# Designing a nanobody against an archaeal DsrE/DsrF-like protein

How does a binder cover exposed hydrocarbon without stranding the polar groups beside it? This site on an archaeal DsrE/DsrF-like family protein poses that problem. A helix and nearby strands present nonpolar side chains among carboxylates and backbone groups, which need new partners when water is displaced.

Target sequence: MTNLLLVLSKDPYTTEIPNLVLDIGLNARTKKGSGVSLYLVEDGVTAARKSEFGNKLLDAKKKGIRILADDKAVQSRGLDGNLIPGVEIKEISALLDHIVEDNTKVAWF

Starting nanobody: QLQLVESGGGLVQAGGSMRLSCAASRNIDGYIMGWHRQAPGKQRELVAKIIKRYPSYADSVKGRFTISRDNTKNTVYLQMNSLKVEDTAVYYCAARALSGTGWYWGQGTQVTVSS

Nothing here was made or measured; all structures and outcomes are computed. Numbering is sequential along each chain, not by an antibody scheme, and residues belong to the binder unless marked as the target's.

At the start, Ile32 in CDR1 and Trp103 in CDR3 rest on target Val100 in the helix. In CDR2, Lys49 and Arg53 pair with target Asp97 and Glu42 respectively, while Ile51, Lys52 and Tyr54 gather around target Trp108. Arg96, Leu98 and Thr101 of CDR3 follow the target from Asn103 to Val106. Each mutant is built on, and compared with, the best design so far.

## CDR2 and its neighbours

Q: What happens when Lys49 changes to Tyr and Arg53 to Lys?

A: The mutant outperforms the start in silico, and both changes are kept. Tyr49 gives up the salt bridge to target Asp97 but hydrogen-bonds to that residue and to the helix backbone, still lying against target Leu96 and Val100. Lys53 preserves the ion pair with target Glu42. A ring tipped with a hydroxyl plausibly suits this mixed surface, though either change could supply the gain.

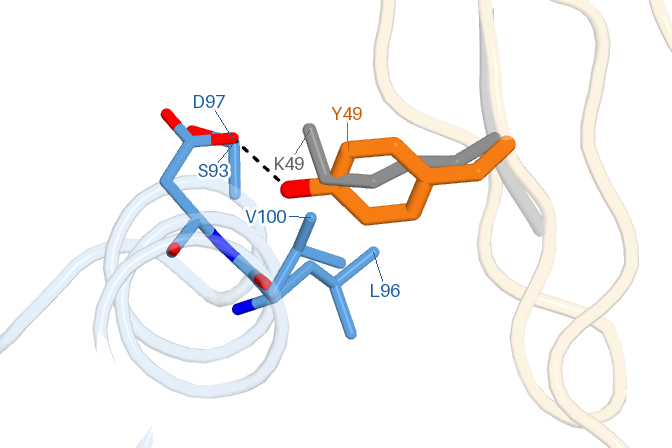
Lys49 to Tyr, with the old side chain gray, the new one orange, and target Ser93, Leu96, Asp97 and Val100 blue. Only one of the repeated predictions is pictured each time, with dashes for its possible hydrogen bonds; the text counts only contacts that most of the models share.

Q: How does Tyr49 to Met fare with Pro55 to Phe?

A: It ranks worse and is set aside. Met49 retains the nonpolar contacts with target Leu96 and Val100 but lacks the hydroxyl that bonded to the helix. Phe55, like proline, only grazes target Leu96. Ser56 and Arg96 also lose hydrogen bonds, and these polar losses may outweigh new packing by Ile32 and Tyr54.

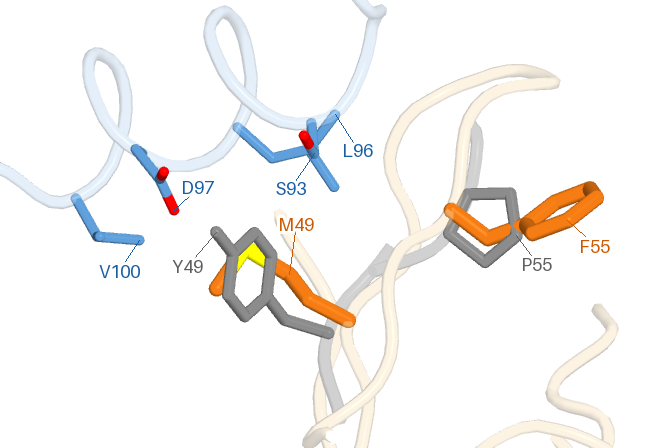
Tyr49 to Met and Pro55 to Phe, beside target Leu96, Asp97 and Val100.

Q: What follows from Ser56 to Leu and Thr101 to Ser?

A: Predicted affinity falls sharply, and the mutant cannot be placed reliably on the target. Ser56 had hydrogen-bonded to target Asp97, which leucine's side chain cannot do. Thr101 had rested against target Asn103 and Lys105, and serine lacks its methyl group. Crowding at the first position or lost packing at the second could be responsible.

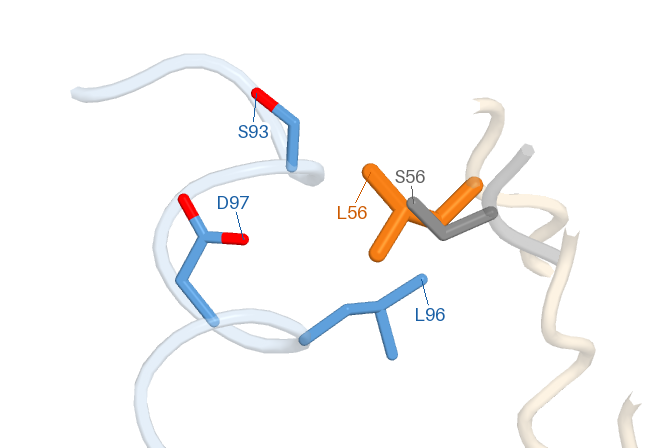
Ser56 to Leu, near target Ser93, Leu96 and Asp97.

Q: What is the effect of Tyr54 to Phe with Leu98 to Ile?

A: The pair comes out behind in the prediction. Phe54 touches more of the target, adding Val41 and Leu96, but forfeits the hydrogen bond to target Glu42. Ile98 still meets target Val106, without leucine's backbone-to-backbone bond. Hydrogen bonds from Ser56 and Arg96 disappear too, so wider nonpolar contact seems not to repay the polar losses.

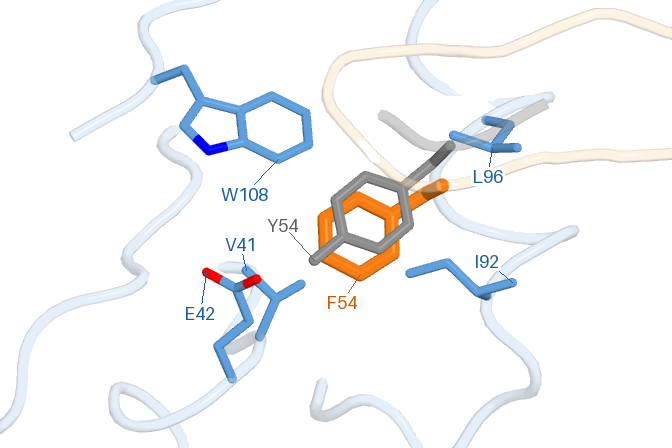
Tyr54 to Phe, among target Val41, Glu42, Ile92, Leu96 and Trp108.

Q: Suppose Gly30 changes to Asn and Tyr49 returns to Lys?

A: The ranking is about level, and neither change is adopted. Position 30 makes no lasting target contact either way. Lys49 exchanges tyrosine's hydrogen bonds for the salt bridge to target Asp97, while Arg96 and Thr101 lose bonds to target Asn103. Lysine and tyrosine appear to offer comparable ways of meeting the helix.

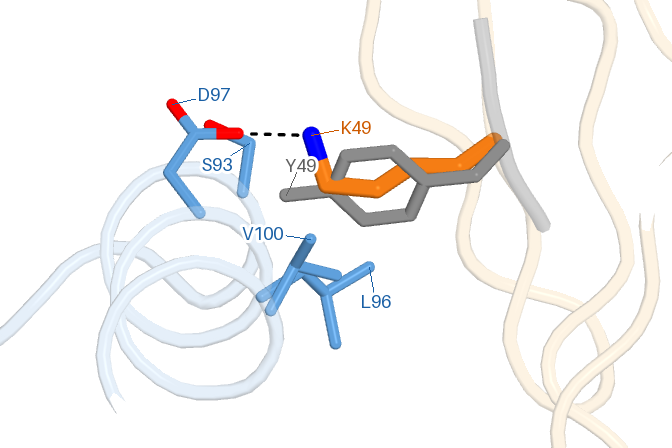
Tyr49 to Lys, facing target Leu96, Asp97 and Val100.

Q: Where do Tyr49 to Asp and Arg96 to Lys leave the design?

A: It is a far poorer predicted binder, with no dependable model of the complex. Aspartate would put a negative charge beside target Asp97, where tyrosine had hydrogen-bonded, so repulsion is a reasonable suspicion. Lys96 also lacks the branched guanidinium of arginine, which had bonded to target Asn103 and the backbone of target Thr104.

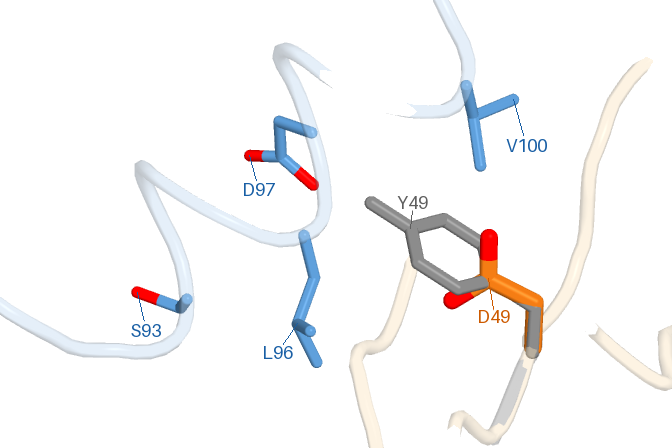
Tyr49 to Asp, laid onto the earlier design's pose beside target Leu96, Asp97 and Val100.

## Around the target helix

Q: What comes of Ile32 to Leu with Lys53 to Arg?

A: This mutant ranks far worse, and its placement is uncertain. Beforehand, Ile32 only brushes target Ile99, and Lys53 pairs with target Glu42. Arginine made that same salt bridge in the starting design, so the contacts do not explain the drop.

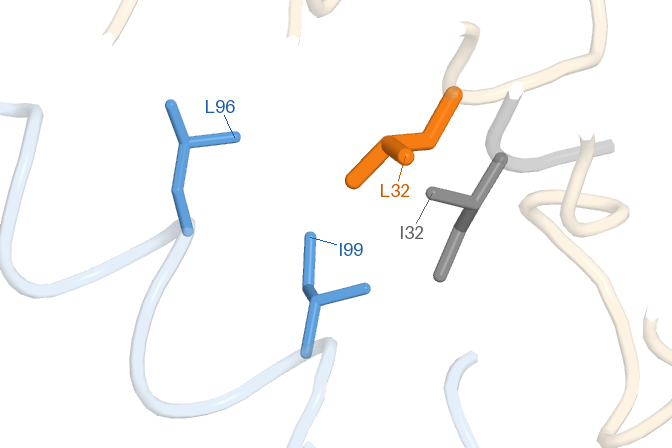
Ile32 to Leu, near target Leu96 and Ile99.

Q: How do Ile51 to Phe and Leu98 to Val perform?

A: They underperform heavily in silico. Ile51 had linked target Leu96 and Ile99 on the helix with target Trp108 on the strand; Phe51 keeps only the tryptophan. Val98 touches target Val106 but loses the backbone bond, and CDR3 lets go of target Asn103. A rigid ring may fit poorly between helix and strand, though valine could be just as costly.

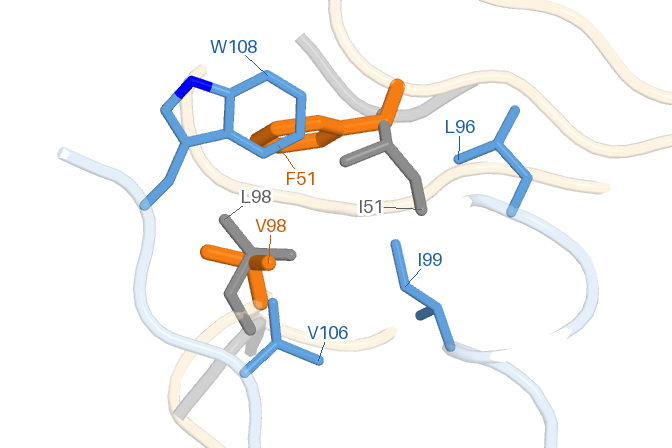
Ile51 to Phe and Leu98 to Val, with target Leu96, Ile99, Val106 and Trp108.

Q: What happens when Ile32 to Leu accompanies Tyr49 to Lys?

A: Predicted affinity rises, and both changes carry forward. Leu32 settles onto target Ile99 and Val100, while Lys49 restores the salt bridge to target Asp97. Arg96 trades target Asn103 for the backbone of target Glu101; Lys53 loses its ion pair and Ser56 its hydrogen bond. Fuller helix coverage may help, but each change has already appeared in a mutant that brought no gain, so context seems to matter.

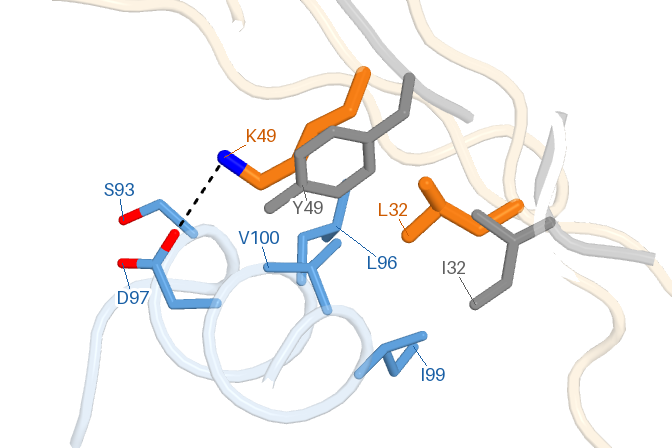
Tyr49 to Lys and Ile32 to Leu, along target Leu96, Asp97, Ile99 and Val100.

## The target strand and adjoining surfaces

Q: What results from Arg96 to Lys and Leu98 to Trp?

A: The mutant ranks worse. Lys96 still bonds to the target backbone, keeping Ile99 and exchanging Glu101 for Thr104. Trp98 preserves the backbone bond with target Val106 and reaches target Trp108, but leaves target Ile99. The contacts mostly shift, and do not reveal which change is costly.

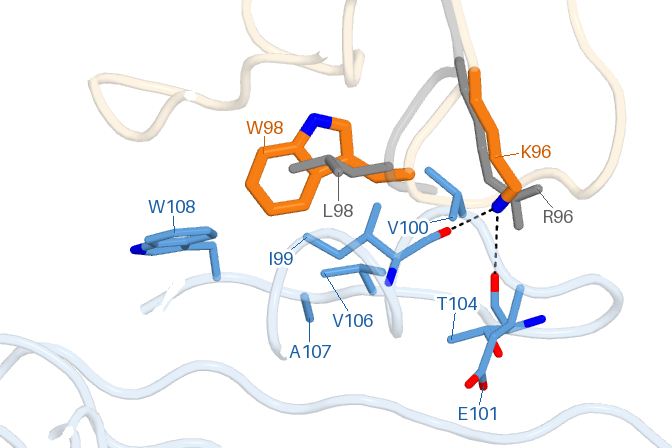
Arg96 to Lys and Leu98 to Trp, with target Ile99, Glu101, Thr104, Val106 and Trp108.

Q: How does Lys52 to Gln fare with Trp103 to Asp?

A: It comes out far behind in the prediction, without a trustworthy binding geometry. Lys52 had lain against target Trp108, and Trp103 against target Val100. Glutamine offers the aromatic ring less hydrocarbon and no cation, while aspartate replaces a broad nonpolar surface with charge. Either could be damaging.

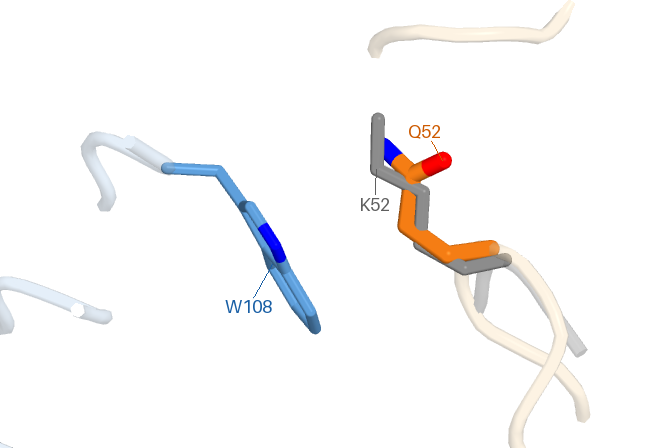
Lys52 to Gln, beside target Trp108.

Q: And Arg96 to Gln with Trp103 to Met?

A: Predicted affinity falls steeply, and no reliable complex emerges. The shorter, neutral glutamine may not reach the backbone of target Ile99 and Glu101 as arginine did. Methionine is nonpolar but may cover target Val100 less well than a flat indole. Their separate effects remain unknown.

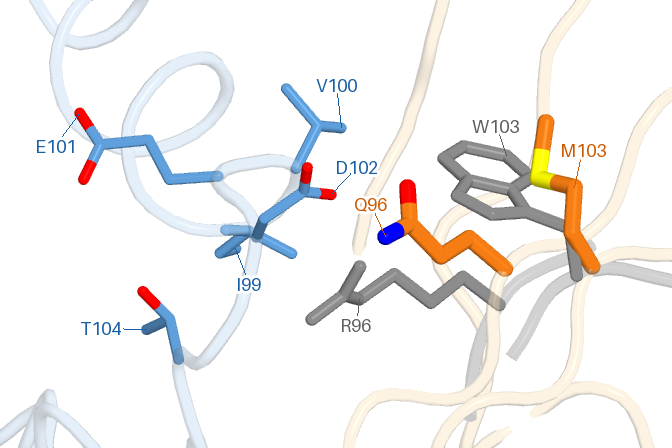
Arg96 to Gln and Trp103 to Met, near target Ile99, Val100 and Glu101.

Q: What if Ile51 changes to Tyr and Ser56 to Tyr?

A: The result is a much poorer predicted binder whose orientation is unresolved. Ile51 had fitted among target Leu96, Ile99 and Trp108, with Ser56 close against target Ser93 and Leu96. Large rings at these positions may hold CDR2 away from the helix.

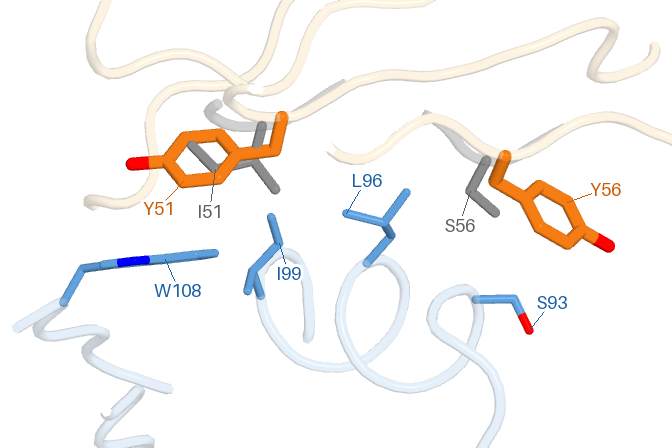
Ile51 to Tyr and Ser56 to Tyr, with target Ser93, Leu96, Ile99 and Trp108.

Q: What is the effect of Ile51 to Asn with Gly100 to Ala?

A: The mutant underperforms greatly in silico and has no convincing placement. Asparagine is near isoleucine in size, but would bring a polar amide into the nonpolar patch around target Leu96 and Ile99. Gly100 only skims target Thr104, although alanine could restrict the shape of CDR3.

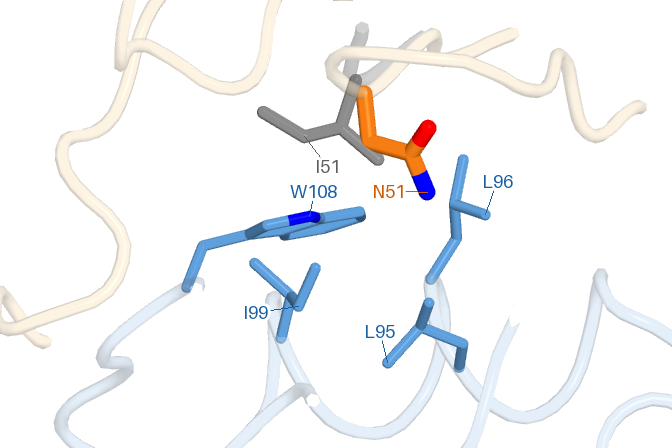
Ile51 to Asn, laid onto the earlier design's pose among target Leu95, Leu96, Ile99 and Trp108.

Q: How do Ser99 to Leu and Thr101 to Gln perform?

A: Predicted affinity is essentially unchanged, and the best design so far stands. Leu99, like serine, makes only glancing contact around target Lys105 and Val106. Gln101 brushes target Thr2, Asn103 and Lys105 instead of target Thr104. Both seem too peripheral here for the extra bulk to count.

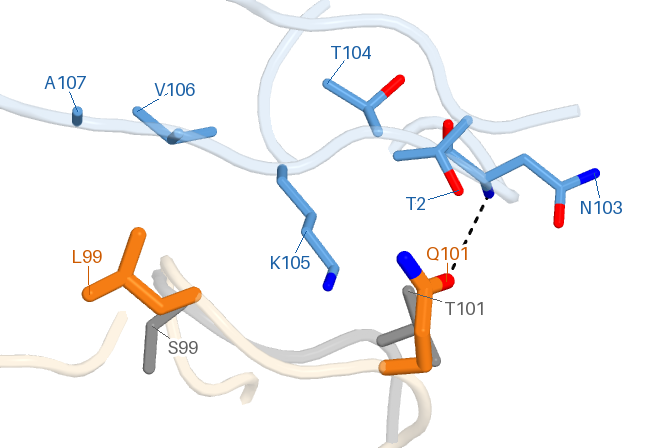
Ser99 to Leu and Thr101 to Gln, near target Thr2 and the target stretch from Asn103 to Ala107.

Q: What follows from Leu98 to Val with Thr101 to Ser?

A: This pair ranks far worse. Val98 stays against target Val106 but loses the backbone bond to it, along with contact with target Ile99. Ser101 has no persistent partner. Every mutant with valine or isoleucine at 98 lacks that bond, suggesting that branching next to the backbone disturbs the pairing, although neither is tried alone.

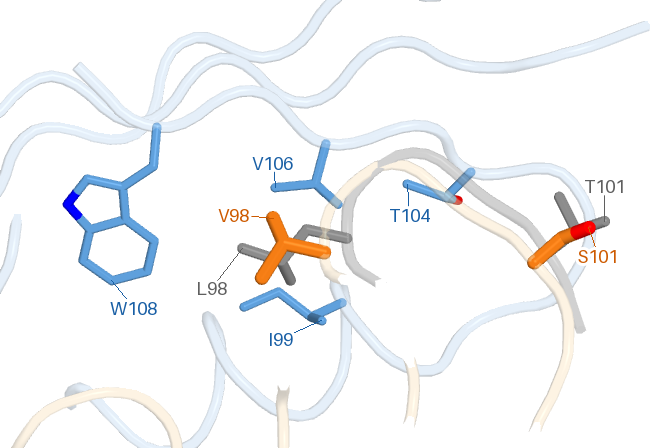
Leu98 to Val and Thr101 to Ser, with target Ile99, Thr104, Val106 and Trp108.

## CDR1 and the rim

Q: What comes of Leu32 to Val and Gly100 to Phe?

A: The mutant falls far behind in the prediction. The shorter Val32 reaches target Ile99 but no longer target Val100. Ile51 and Leu98 both slip off target Ile99, though Lys49 picks up target Val100. Phe100 merely grazes target Thr104, as glycine did. Thinner helix coverage or a distorted CDR3 could account for the loss.

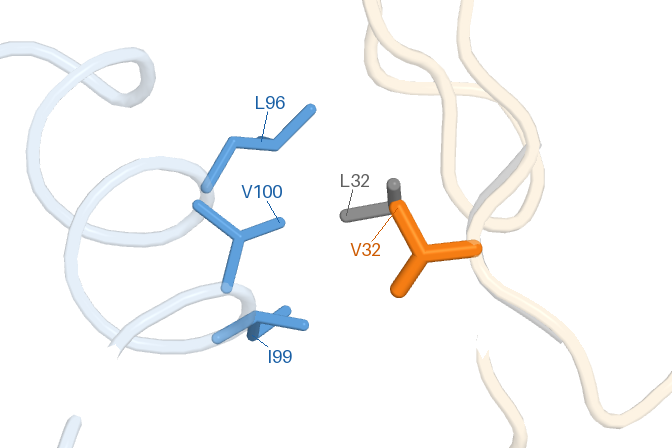
Leu32 to Val, facing target Leu96, Ile99 and Val100.

Q: How does Leu32 to Ile fare with Pro55 to Ala?

A: It is a better predicted binder, and both changes are retained. Ile32 holds the same target Ile99 and Val100, and Ala55 remains at the fringe of target Leu96. Lys49 gains packing against the helix and Leu98 against target Trp108, while Ile51 and Leu98 leave target Ile99. Removing proline may let CDR2 adjust, but the changed residues' own contacts offer no explanation.

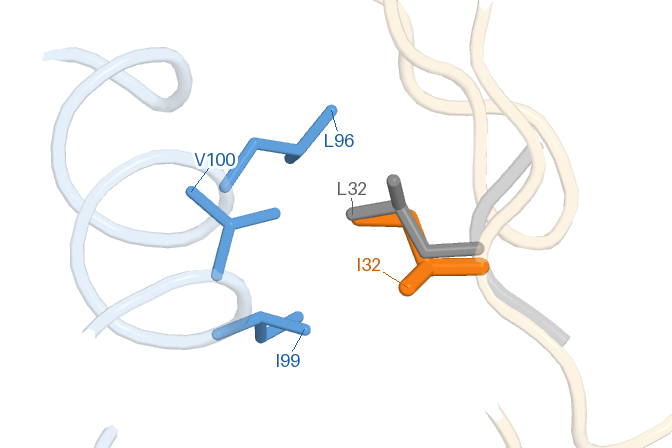
Leu32 to Ile, facing target Leu96, Ile99 and Val100.

Q: What happens with Ile32 to Leu and Ser99 to Asp?

A: The mutant comes out ahead in the prediction, and both changes stay. Leu32 adds target Leu96 to its contacts, and Ile51 regains target Ile99, while Lys49 leaves target Val100 and Leu98 leaves target Trp108. Asp99 lightly touches target Lys105 without forming a salt bridge. Broader helix packing, loose charge attraction or both may contribute.

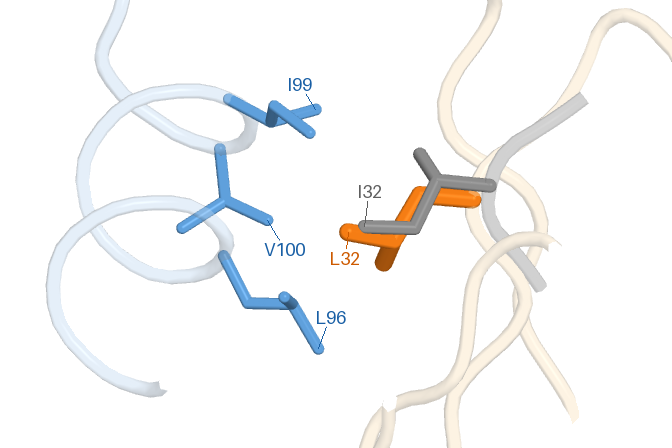
Ile32 to Leu, facing target Leu96, Ile99 and Val100.

## The whole interface

The best design overall is: QLQLVESGGGLVQAGGSMRLSCAASRNIDGYLMGWHRQAPGKQRELVAKIIKKYASYADSVKGRFTISRDNTKNTVYLQMNSLKVEDTAVYYCAARALDGTGWYWGQGTQVTVSS

It differs from the start by Ile32 to Leu, Arg53 to Lys, Pro55 to Ala and Ser99 to Asp. It ranks far better than the starting nanobody, and its interface is predicted with confidence.

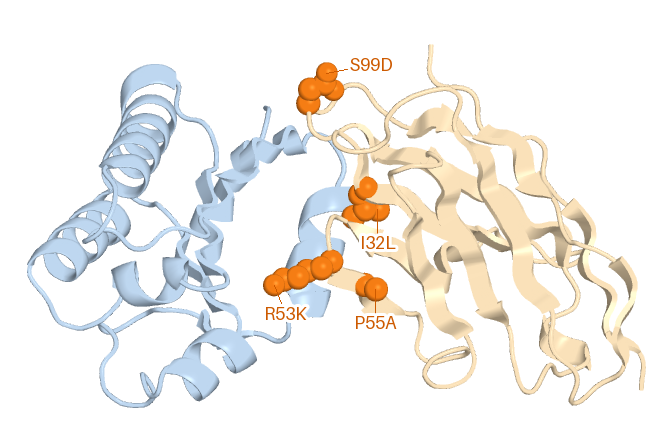
The final complex, with the target pale blue, the binder pale orange and side chains that differ from the start as orange spheres.

The predictions favor medium-sized aliphatic side chains over the target's nonpolar patch. Leucine or isoleucine at 32, depending on context, covers target Ile99 and Val100, and Ile51 spans from the helix to target Trp108. Leu98 lies against target Val106 and pairs with its backbone. Lys52 and Trp103 complete the cover on target Trp108 and Val100 respectively.

Around that patch, they favor partners for the target's polar groups: lysine or tyrosine at 49 for target Asp97, Lys53 and the Tyr54 hydroxyl for target Glu42, and Arg96 for the backbone at the helix end. Position 56 appears to suit a small side chain, whereas 99 accepts varied chemistry.

Because the changes come in pairs, the cautions are inferences. The predictions disfavor an acid at 49, aromatic or polar residues at 51, bulk at 56, valine at 32, valine or isoleucine at 98, and replacement of Gly100 or Trp103. They favor a binder that fits the hydrocarbon closely while keeping the neighbouring carboxylates and backbone paired.